# A minibinder against an ASCH domain-containing protein

The starting design was a 77-residue minibinder with three strands and a helix, and it had no well-defined position on its target, an ASCH domain-containing protein. All structures here, and whether each change raised or lowered binding, were computed and never checked by experiment.

Target sequence: MKFTAMKILTLIIKQKWFDAILSGEKTVETREVRPTNTKYISYRDNNTGKVYKKDSDVPESAWDSEKGVDTVINHYDAIQFWVGYEKNRPGALVEVKGVELVDVCDEETKEPIVYEHNGNEYTMTEIDYHLGKVIEKMNC

Starting binder: PPKKYLRVVSLSITYTPNGPFDSSELRVTRRVRVDDDDDDRRSYRLEEIEEEEWDPPMLPLVLAIAARFSRRFFRRR

Co-folded model of the target and the binder:
């Protein structure tokens, strides 16, 4: 059918959580989204349709414009998990069924938690990968 | 004790045999942090909060928060 190569995100995980994924106990993998990490999201200048990996690469006029800049989730078909960095480390390739970008809010104030990085203001943000089938196992 | 946060889904993509599409379903979850390792290795146990458990004043506030930040999910300025 389709001969396009899979897009795979590689993540390192502790043995405990790896085992939980393989057993089916853990169906959601959550990671923090930070401005220093370009793995999870990109930025679309809505004036031009261009997508940038780093927010600092987006023209400042786009941020100031009425159309603005949208956050775009990078697409992955599967996650390659590895337990640690050893040569014969356990691994698994796991289907991604869906993905959600999540604002983390203070439970009492109900406001998003915000912070500053390099003069820009960001919300505390997580990404949830909803996991599907285990496609392949390595060194298990 | 585990730290709890209110988590509001700001963008959702579901992959189906007919292709990906954005979801507009509002979801509010609570997580319990179970591991304090580095950011890339965090794992959480999630507790989903059903709509009927929401305080009536809380639901309009959650919807207002989601709408206010829908275009600027991550960088605000």
């Amino acid at each position: 059918m389709k001969f396009t190569a899979m897009k795979i995100l590689t993540l390192i995980i502790k043995q405990k959580w790896f085992d939980a994924i393989l057993s089916g106990e853990k169906t959601v993998e959550t990671r923090e989204v930070r401005p220093t990490n370009t793995k999870y999201i990109s930025y679309r200048d809505n004036n031009t349709g261009k997508v940038y990996k780093k927010d600092s690469d987006v023209p400042e006029s786009a941020w100031d414009s009425e159309k603005g800049v949208d956050t775009v989730i990078n697409h992955y078909d599967a996650i390659q998990f590895w337990v640690g960095y050893e040569k014969n480390r356990p691994g698994a390739l796991v289907e991604v069924k869906g993905v959600e970008l999540v604002d983390v809010c203070d439970e009492e104030t109900k406001e998003p938690i915000v912070y500053e990085h390099n003069g820009n203001e960001y919300t505390m943000t997580e990404i949830d990968y909803h996991l599907g089938k285990v496609i392949e196992k390595m060194n298990c | 004790p585990p730290k709890k946060y209110l988590r509001v889904v700001s963008l959702s993509i579901t992959y189906t045999p007919n292709g990906p599409f954005d979801s507009s379903e509002l979801r509010v979850t609570r997580r319990v942090r179970v591991d304090d390792d580095d950011d890339d290795r965090r794992s959480y146990r999630l507790e989903e909060i059903e709509e009927e458990e929401w305080d009536p004043p809380m639901l309009p506030l959650v919807l207002a928060i989601a709408a206010r930040f829908s275009r600027r999910f991550f960088r605000r300025r």

Each candidate was made by mutating the binder that was the running best at the time.

## The binder's first strand

The first candidate combined p.Ile13Val, in the first strand, with p.Asp39Ser, in a loop, and was predicted to be harmless but no improvement. Trimming a methyl group and removing a negative charge left the binder without a reliable placement, so there were no contacts to interpret. The starting design remained the running best.

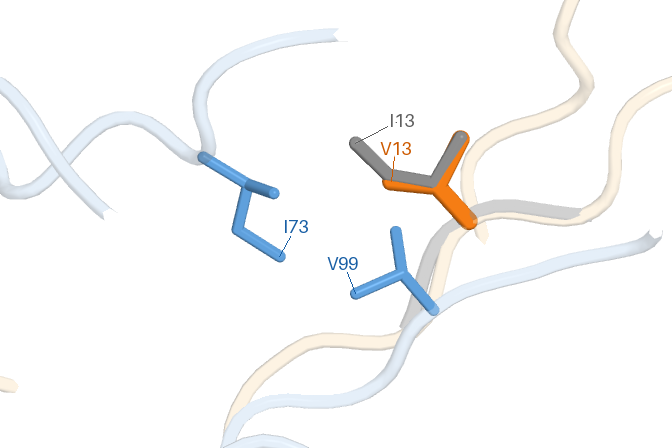
The p.Ile13Val site, with the old side chain in gray, the new one in orange, and target Ile73 and Val99 in blue. The close-ups each come from a single predicted structure, whose polar contacts are dashed; a bond that most other predictions lack is treated as absent in the text.

With p.Val9Ile and p.Thr14Ile, both in the first strand, predicted affinity was essentially unchanged. Extra hydrophobic bulk at these positions did not settle the binder onto the target, and neither mutation was kept.

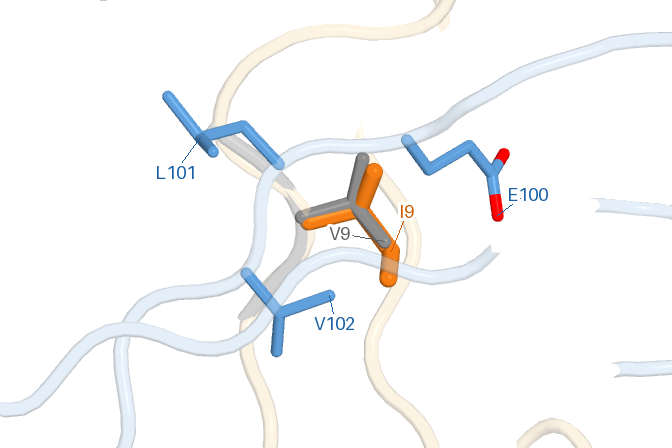
The p.Val9Ile site with target Glu100, Leu101 and Val102.

Next came p.Pro2Tyr in the N-terminal loop and p.Arg7Tyr in the first strand, which gave a better predicted binder. A defined complex now appeared, with binder Tyr7 lying against target Val102, Val104 and Glu126, while binder Tyr2 found no lasting partner. An aromatic ring plausibly covered the valines better than a charged arginine could, although the mutations were not tested separately. Both entered the running best.

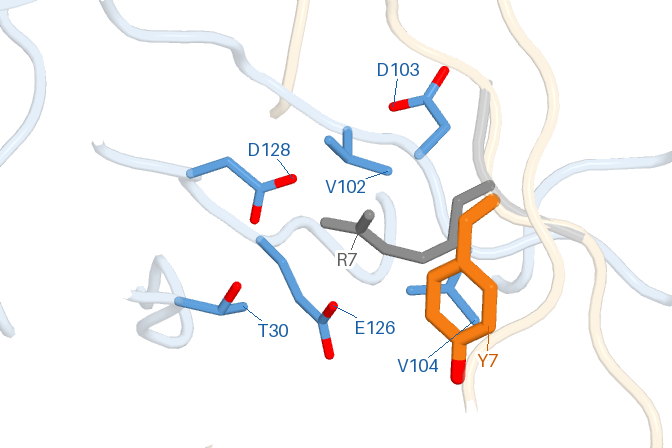
The p.Arg7Tyr site with target Val102, Val104, Glu126 and their neighbours.

The candidate carrying p.Leu6Val in the first strand and p.Asp39Glu in a loop was a far poorer predicted binder. Binder Leu6 had paired its backbone with target Cys105 and rested against target Glu107 and Lys110, whereas binder Asp39 had only grazed target Lys14. The mutant could no longer be placed reliably. Valine may have lacked leucine's reach, but the loop mutation could also have contributed.

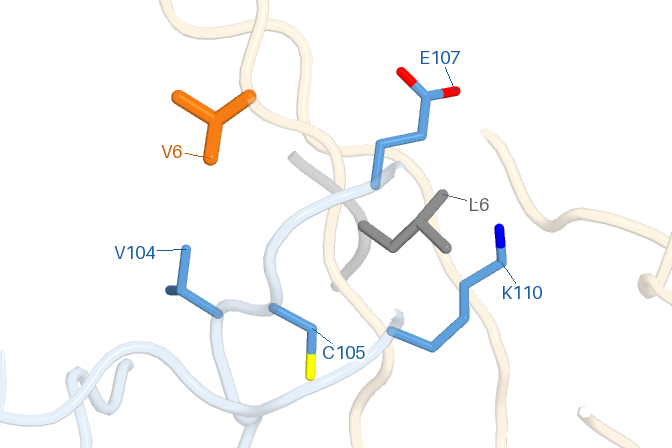
The p.Leu6Val variant laid onto the earlier pose, with target Val104, Cys105, Glu107 and Lys110.

## Across the sheet and its loops

Pairing p.Tyr44Phe in the third strand with p.Asp55Met in a loop lowered predicted affinity. Binder Tyr44 had sat against target Thr30 and Glu126, hydrogen bonding to the glutamate, while binder Asp55 had no consistent contact. Afterwards the binding mode was uncertain. Phenylalanine lacks the hydroxyl needed for that bond, which offered a reasonable, unproven explanation.

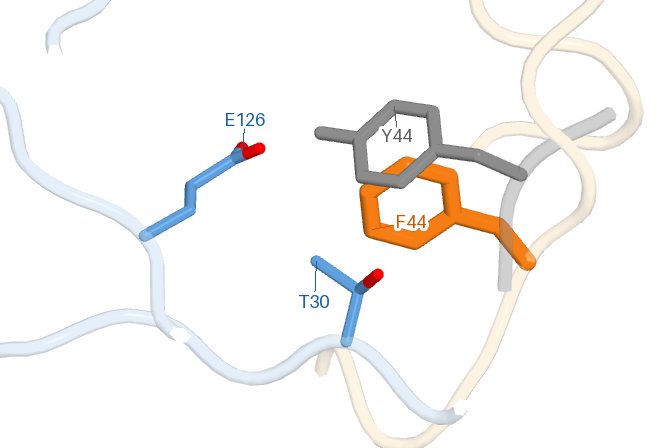
The p.Tyr44Phe variant laid onto the earlier pose, with target Thr30 and Glu126.

A broader candidate joined p.Leu6Ala and p.Ser12Pro in the first strand, p.Pro60Ala in the helix and p.Arg76Leu in the tail; it underperformed in silico. Besides shortening binder Leu6, it removed Ser12, which had hydrogen bonded to target Glu100. Binder Arg76 had lain across target Val114, Glu121 and Thr123, while binder Pro60 had no regular partner. No dependable complex remained, and the blame could not be apportioned.

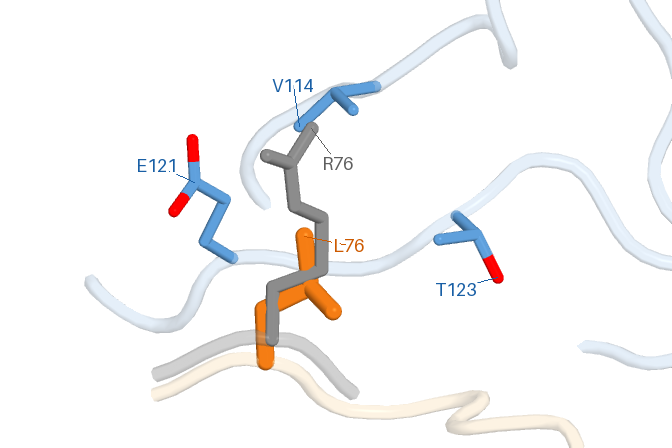
The p.Arg76Leu site with target Val114, Glu121 and Thr123.

Introducing p.Thr29Tyr in the second strand and p.Val34Leu in the following loop produced a far better predicted binder. Neither original residue had engaged the target steadily. Now binder Tyr29 lay against target Glu100 and hydrogen bonded to it, displacing binder Ser12 from that role, and binder Leu34 met target Trp17. Binder Asp55 also gained a salt bridge to target Lys110. Both longer side chains seemed to span gaps their predecessors could not, and this became the running best.

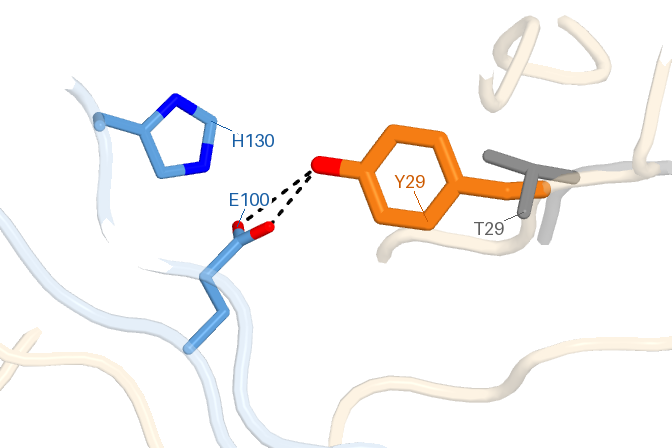
The p.Thr29Tyr site with target Glu100 and His130.

The combination of p.Arg42Val, in the loop before the third strand, and p.Phe69Leu, in the helix, was expected to hurt badly. Despite lying close to the like-charged target Arg31, binder Arg42 had leaned on it and hydrogen bonded to the backbone of target Thr30. Valine, short and nonpolar, only brushed the surface, and binder Tyr29 lost target Glu100. Binder position 69 had no stable contact either way, making the arginine the likelier cause.

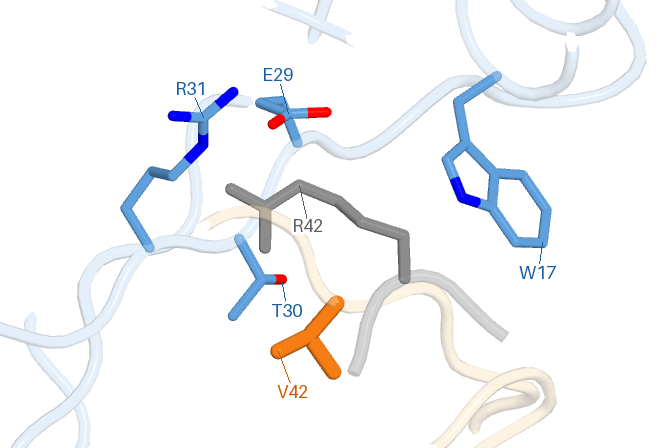
The p.Arg42Val site with target Trp17, Glu29, Thr30 and Arg31.

For p.Ser12Pro in the first strand with p.Ser43His in a loop, predicted affinity was much lower. Locally the contacts did not explain this: binder position 12 remained marginal, and binder His43 kept the serine's contact with target Trp17 while adding hydrogen bonds to target Trp17 and Lys26. Proline, which lacks an amide hydrogen and restricts the backbone, may have distorted the strand. Consistent with that, neighbouring binder Ile13 lost touch with target Ile73.

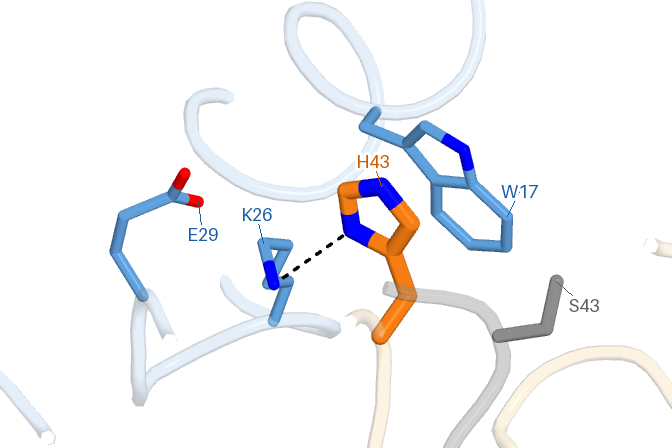
The p.Ser43His site, with the old binder laid onto the new pose, beside target Trp17, Lys26 and Glu29.

Together, p.Tyr29Phe in the second strand and p.Arg41Pro in a loop were predicted to be very harmful. Without the hydroxyl, binder Phe29 no longer held target Glu100, which returned to binder Ser12. The proline removed the salt bridge from binder Arg41 to target Glu126. Either lost polar contact, or a stiffened loop, could have been responsible.

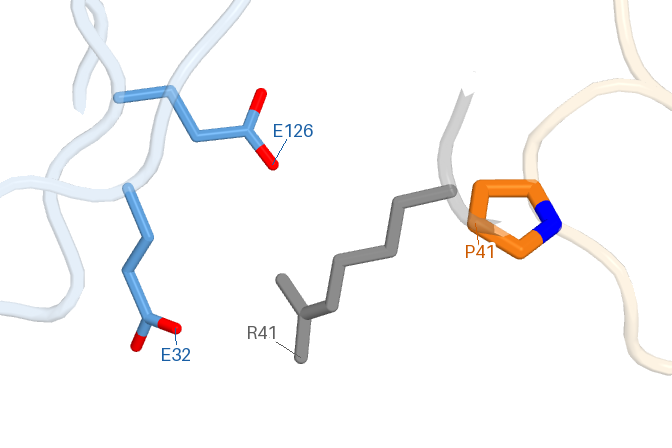
The p.Arg41Pro site with target Glu32 and Glu126.

## Along the target strand around Val99

The next candidate carried p.Ser10Ala and p.Ile13Ala in the first strand, plus p.Leu26Phe and p.Arg41Ala in loops, and outperformed the running best in silico. Binder Ala10 and Ala13 gave up side-chain contacts but kept their backbone hydrogen bonds to target Leu101 and Val99, respectively. Binder Leu11, Ser12 and Thr16 gained packing along that target strand, so smaller side chains may have let the strands settle together. Binder position 26 stayed unengaged. The salt bridge from binder Arg41 disappeared again, suggesting that the previous candidate had suffered more from the missing hydroxyl or from proline itself. All four mutations were carried forward.

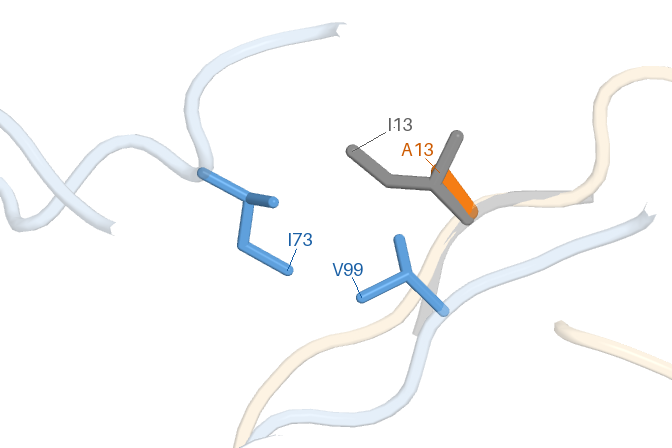
The p.Ile13Ala site with target Ile73 and Val99.

Making p.Tyr15Phe, just past the first strand, and p.Ile65Leu, in the helix, gave a much poorer predicted binder. Binder Phe15 retained the tyrosine's contacts with target His75, Val96 and Val99 and its backbone bond to target Lys97, but no longer packed against that lysine. Binder Leu65 lost the isoleucine's contact with target Asp103, and binder Arg31 lost its salt bridge to target Asp128. These modest changes only partly accounted for so large a drop.

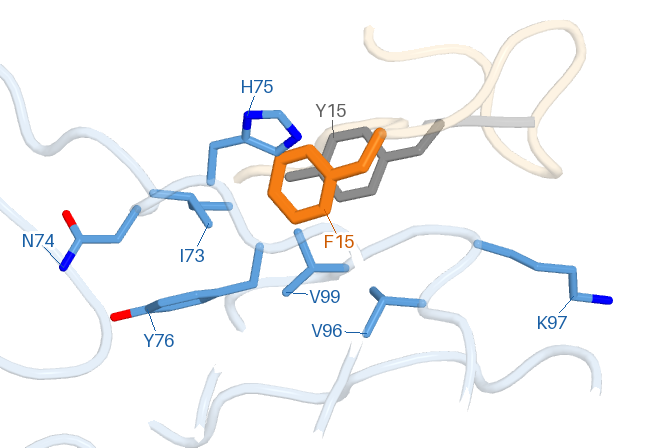
The p.Tyr15Phe site with target His75, Val96, Lys97, Val99 and nearby residues.

With p.Pro20Glu in a loop and p.Arg30Lys in the second strand, predicted affinity was far lower. Binder Pro20 had nestled against target Lys97, Gly98 and His130, and binder Arg30 had formed a salt bridge with target Glu107. The mutant had no trustworthy placement. Glutamate may have loosened a loop that proline had shaped, or lysine may have served the salt bridge less well.

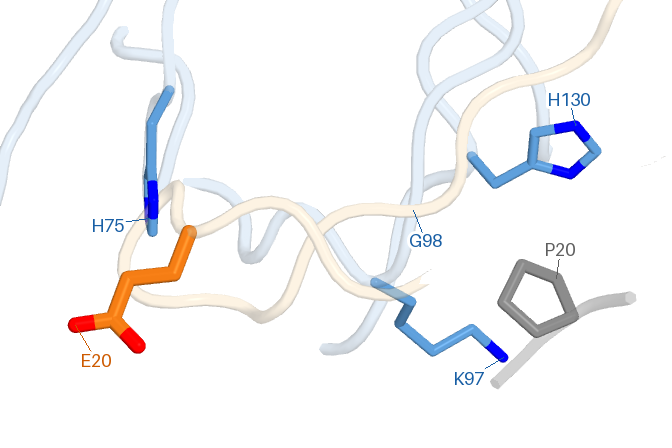
The p.Pro20Glu variant laid onto the earlier pose, with target His75, Lys97, Gly98 and His130.

Another candidate brought p.Leu6Tyr in the first strand together with the loop mutations p.Pro20Ser, p.Phe21Trp and p.Arg75Glu, and underperformed severely in silico. Binder Tyr6 kept leucine's contacts and added a hydrogen bond to target Glu107. However, binder Ser20 disengaged, and binder Trp21 turned toward target His75, leaving target Gly98, Glu100 and His130. The charge reversal at binder position 75 removed a salt bridge to target Glu60 and packing that included target Trp63. These losses probably outweighed the new bonds.

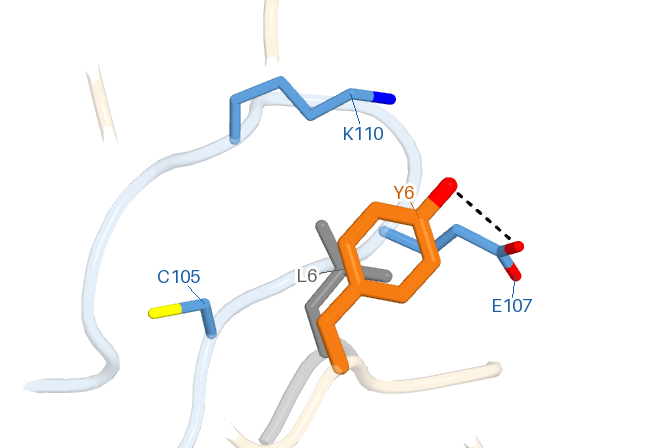
The p.Leu6Tyr site with target Cys105, Glu107 and Lys110.

## The target's Trp17 patch and neighbouring strand

The loop mutation p.Ser43His returned, now with p.Arg72Gly near the C terminus, and the pair was predicted to be helpful. Binder Ser43 had touched target Trp17 and hydrogen bonded to target Lys26; histidine, with its polar ring, packed against and hydrogen bonded to both. Binder Gly72 gave up the arginine's hold on target Trp63, though added flexibility may have helped. The result also pointed to proline as the problem in the earlier histidine candidate. Both mutations joined the running best.

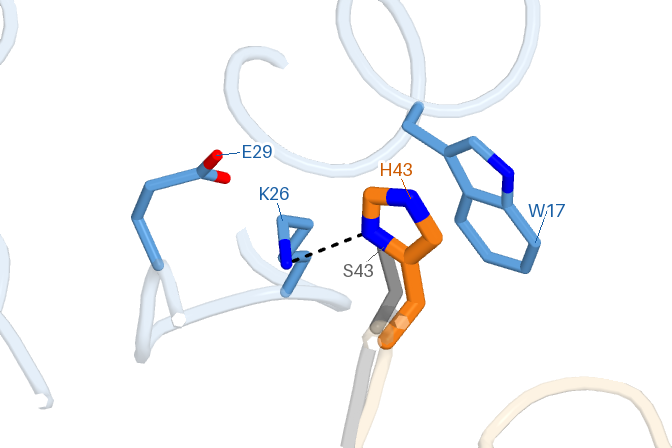
The p.Ser43His site with target Trp17, Lys26 and Glu29.

Combining p.Leu6Arg and p.Leu46Tyr in the strands with p.His43Phe and p.Arg71Tyr in loops was expected to hurt greatly. Binder Phe43 still lay against target Trp17 and Lys26 but could not hydrogen bond to them. Binder Arg6 gained a salt bridge to target Glu107, while backbone pairing with target Cys105 passed to binder Tyr7, suggesting that the strand had slipped in register as the binder moved. Binder Tyr46 exchanged contact with target Val28 for a hydrogen bond to target Asp128, and binder Tyr71 lost the bond to the backbone of target Glu66. No single cause could be isolated.

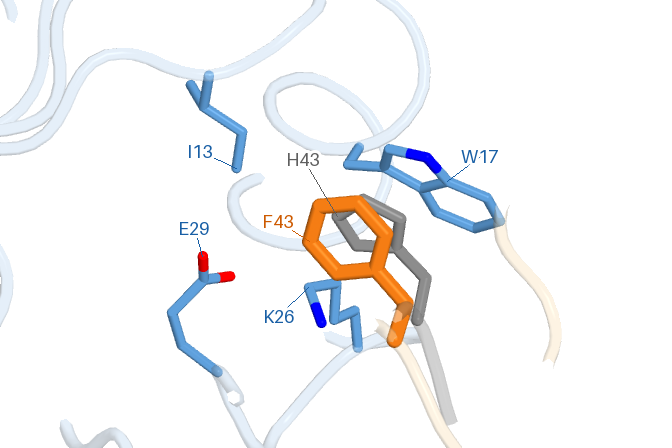
The p.His43Phe site with target Ile13, Trp17, Lys26 and Glu29.

The candidate with p.Lys3His near the N terminus and p.Ala10Tyr, p.Arg27Lys and p.Tyr44His across the three strands was a far poorer predicted binder. Binder His3 lost the salt bridge to target Asp106, and binder Tyr10 lost the backbone bond to target Leu101, perhaps because its bulk held the strands apart. The other mutations looked milder: binder Lys27 preserved the salt bridge to target Glu100, and binder His44 stayed on target Thr30 while hydrogen bonding to target Glu126.

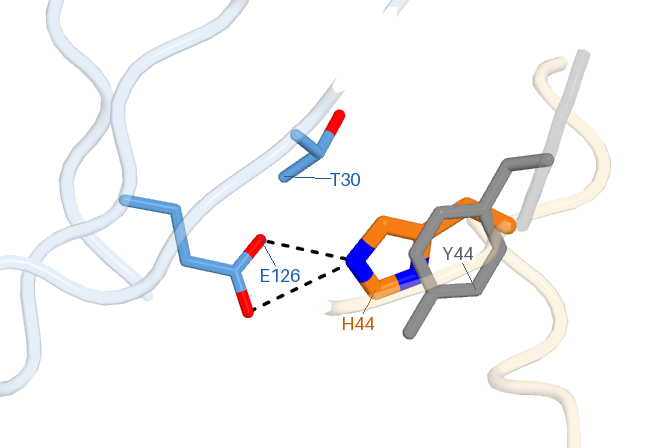
The p.Tyr44His site with target Thr30 and Glu126.

## The whole interface

The best design overall was the candidate that added p.Ser43His and p.Arg72Gly. It also carried p.Pro2Tyr, p.Arg7Tyr, p.Ser10Ala, p.Ile13Ala, p.Leu26Phe, p.Thr29Tyr, p.Val34Leu and p.Arg41Ala. It was a far better predicted binder than the start, with a confidently modelled interface.

Final binder: PYKKYLYVVALSATYTPNGPFDSSEFRVYRRVRLDDDDDDARHYRLEEIEEEEWDPPMLPLVLAIAARFSRGFFRRR

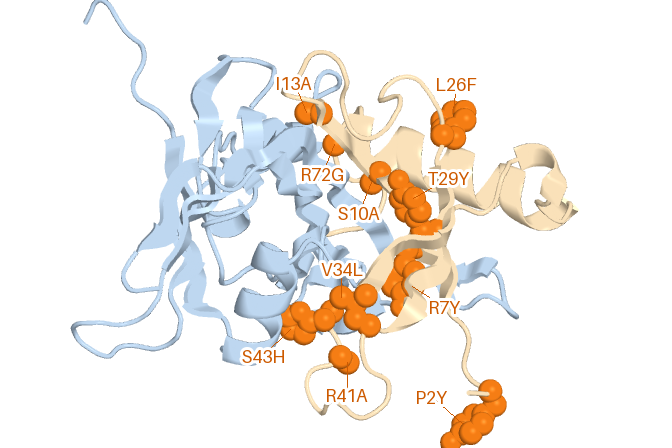
The final complex, with the target in pale blue, the binder in pale orange, and side chains that differ from the start as orange spheres.

The predictions favored a binder whose first strand and flanking residues paired, backbone to backbone, with the target from Lys97 to Glu107. Because mutations came in groups, the individual preferences remained inferences. Along that binder strand they were leucine at 6, an aromatic ring at 7 over target Val102 and Val104, and small residues at 10 and 13. Beyond it, binder Tyr15, Pro20 and Phe21 covered the surface around target Val99.

Around this core, the favored designs met target Glu100 with the hydroxyl-bearing binder Tyr29, and target Trp17 and Lys26 with the hydrophobic binder Leu34 and the hydrogen-bonding ring of binder His43. Basic binder residues, including Lys3, Arg30, Arg31 and Arg42, answered the target's acidic side chains.

The predictions disfavored candidates that put proline into the pairing strand, added bulk at binder position 10, replaced binder Leu6, Pro20 or Arg42, or substituted phenylalanine for a polar ring at binder positions 15, 29, 43 or 44.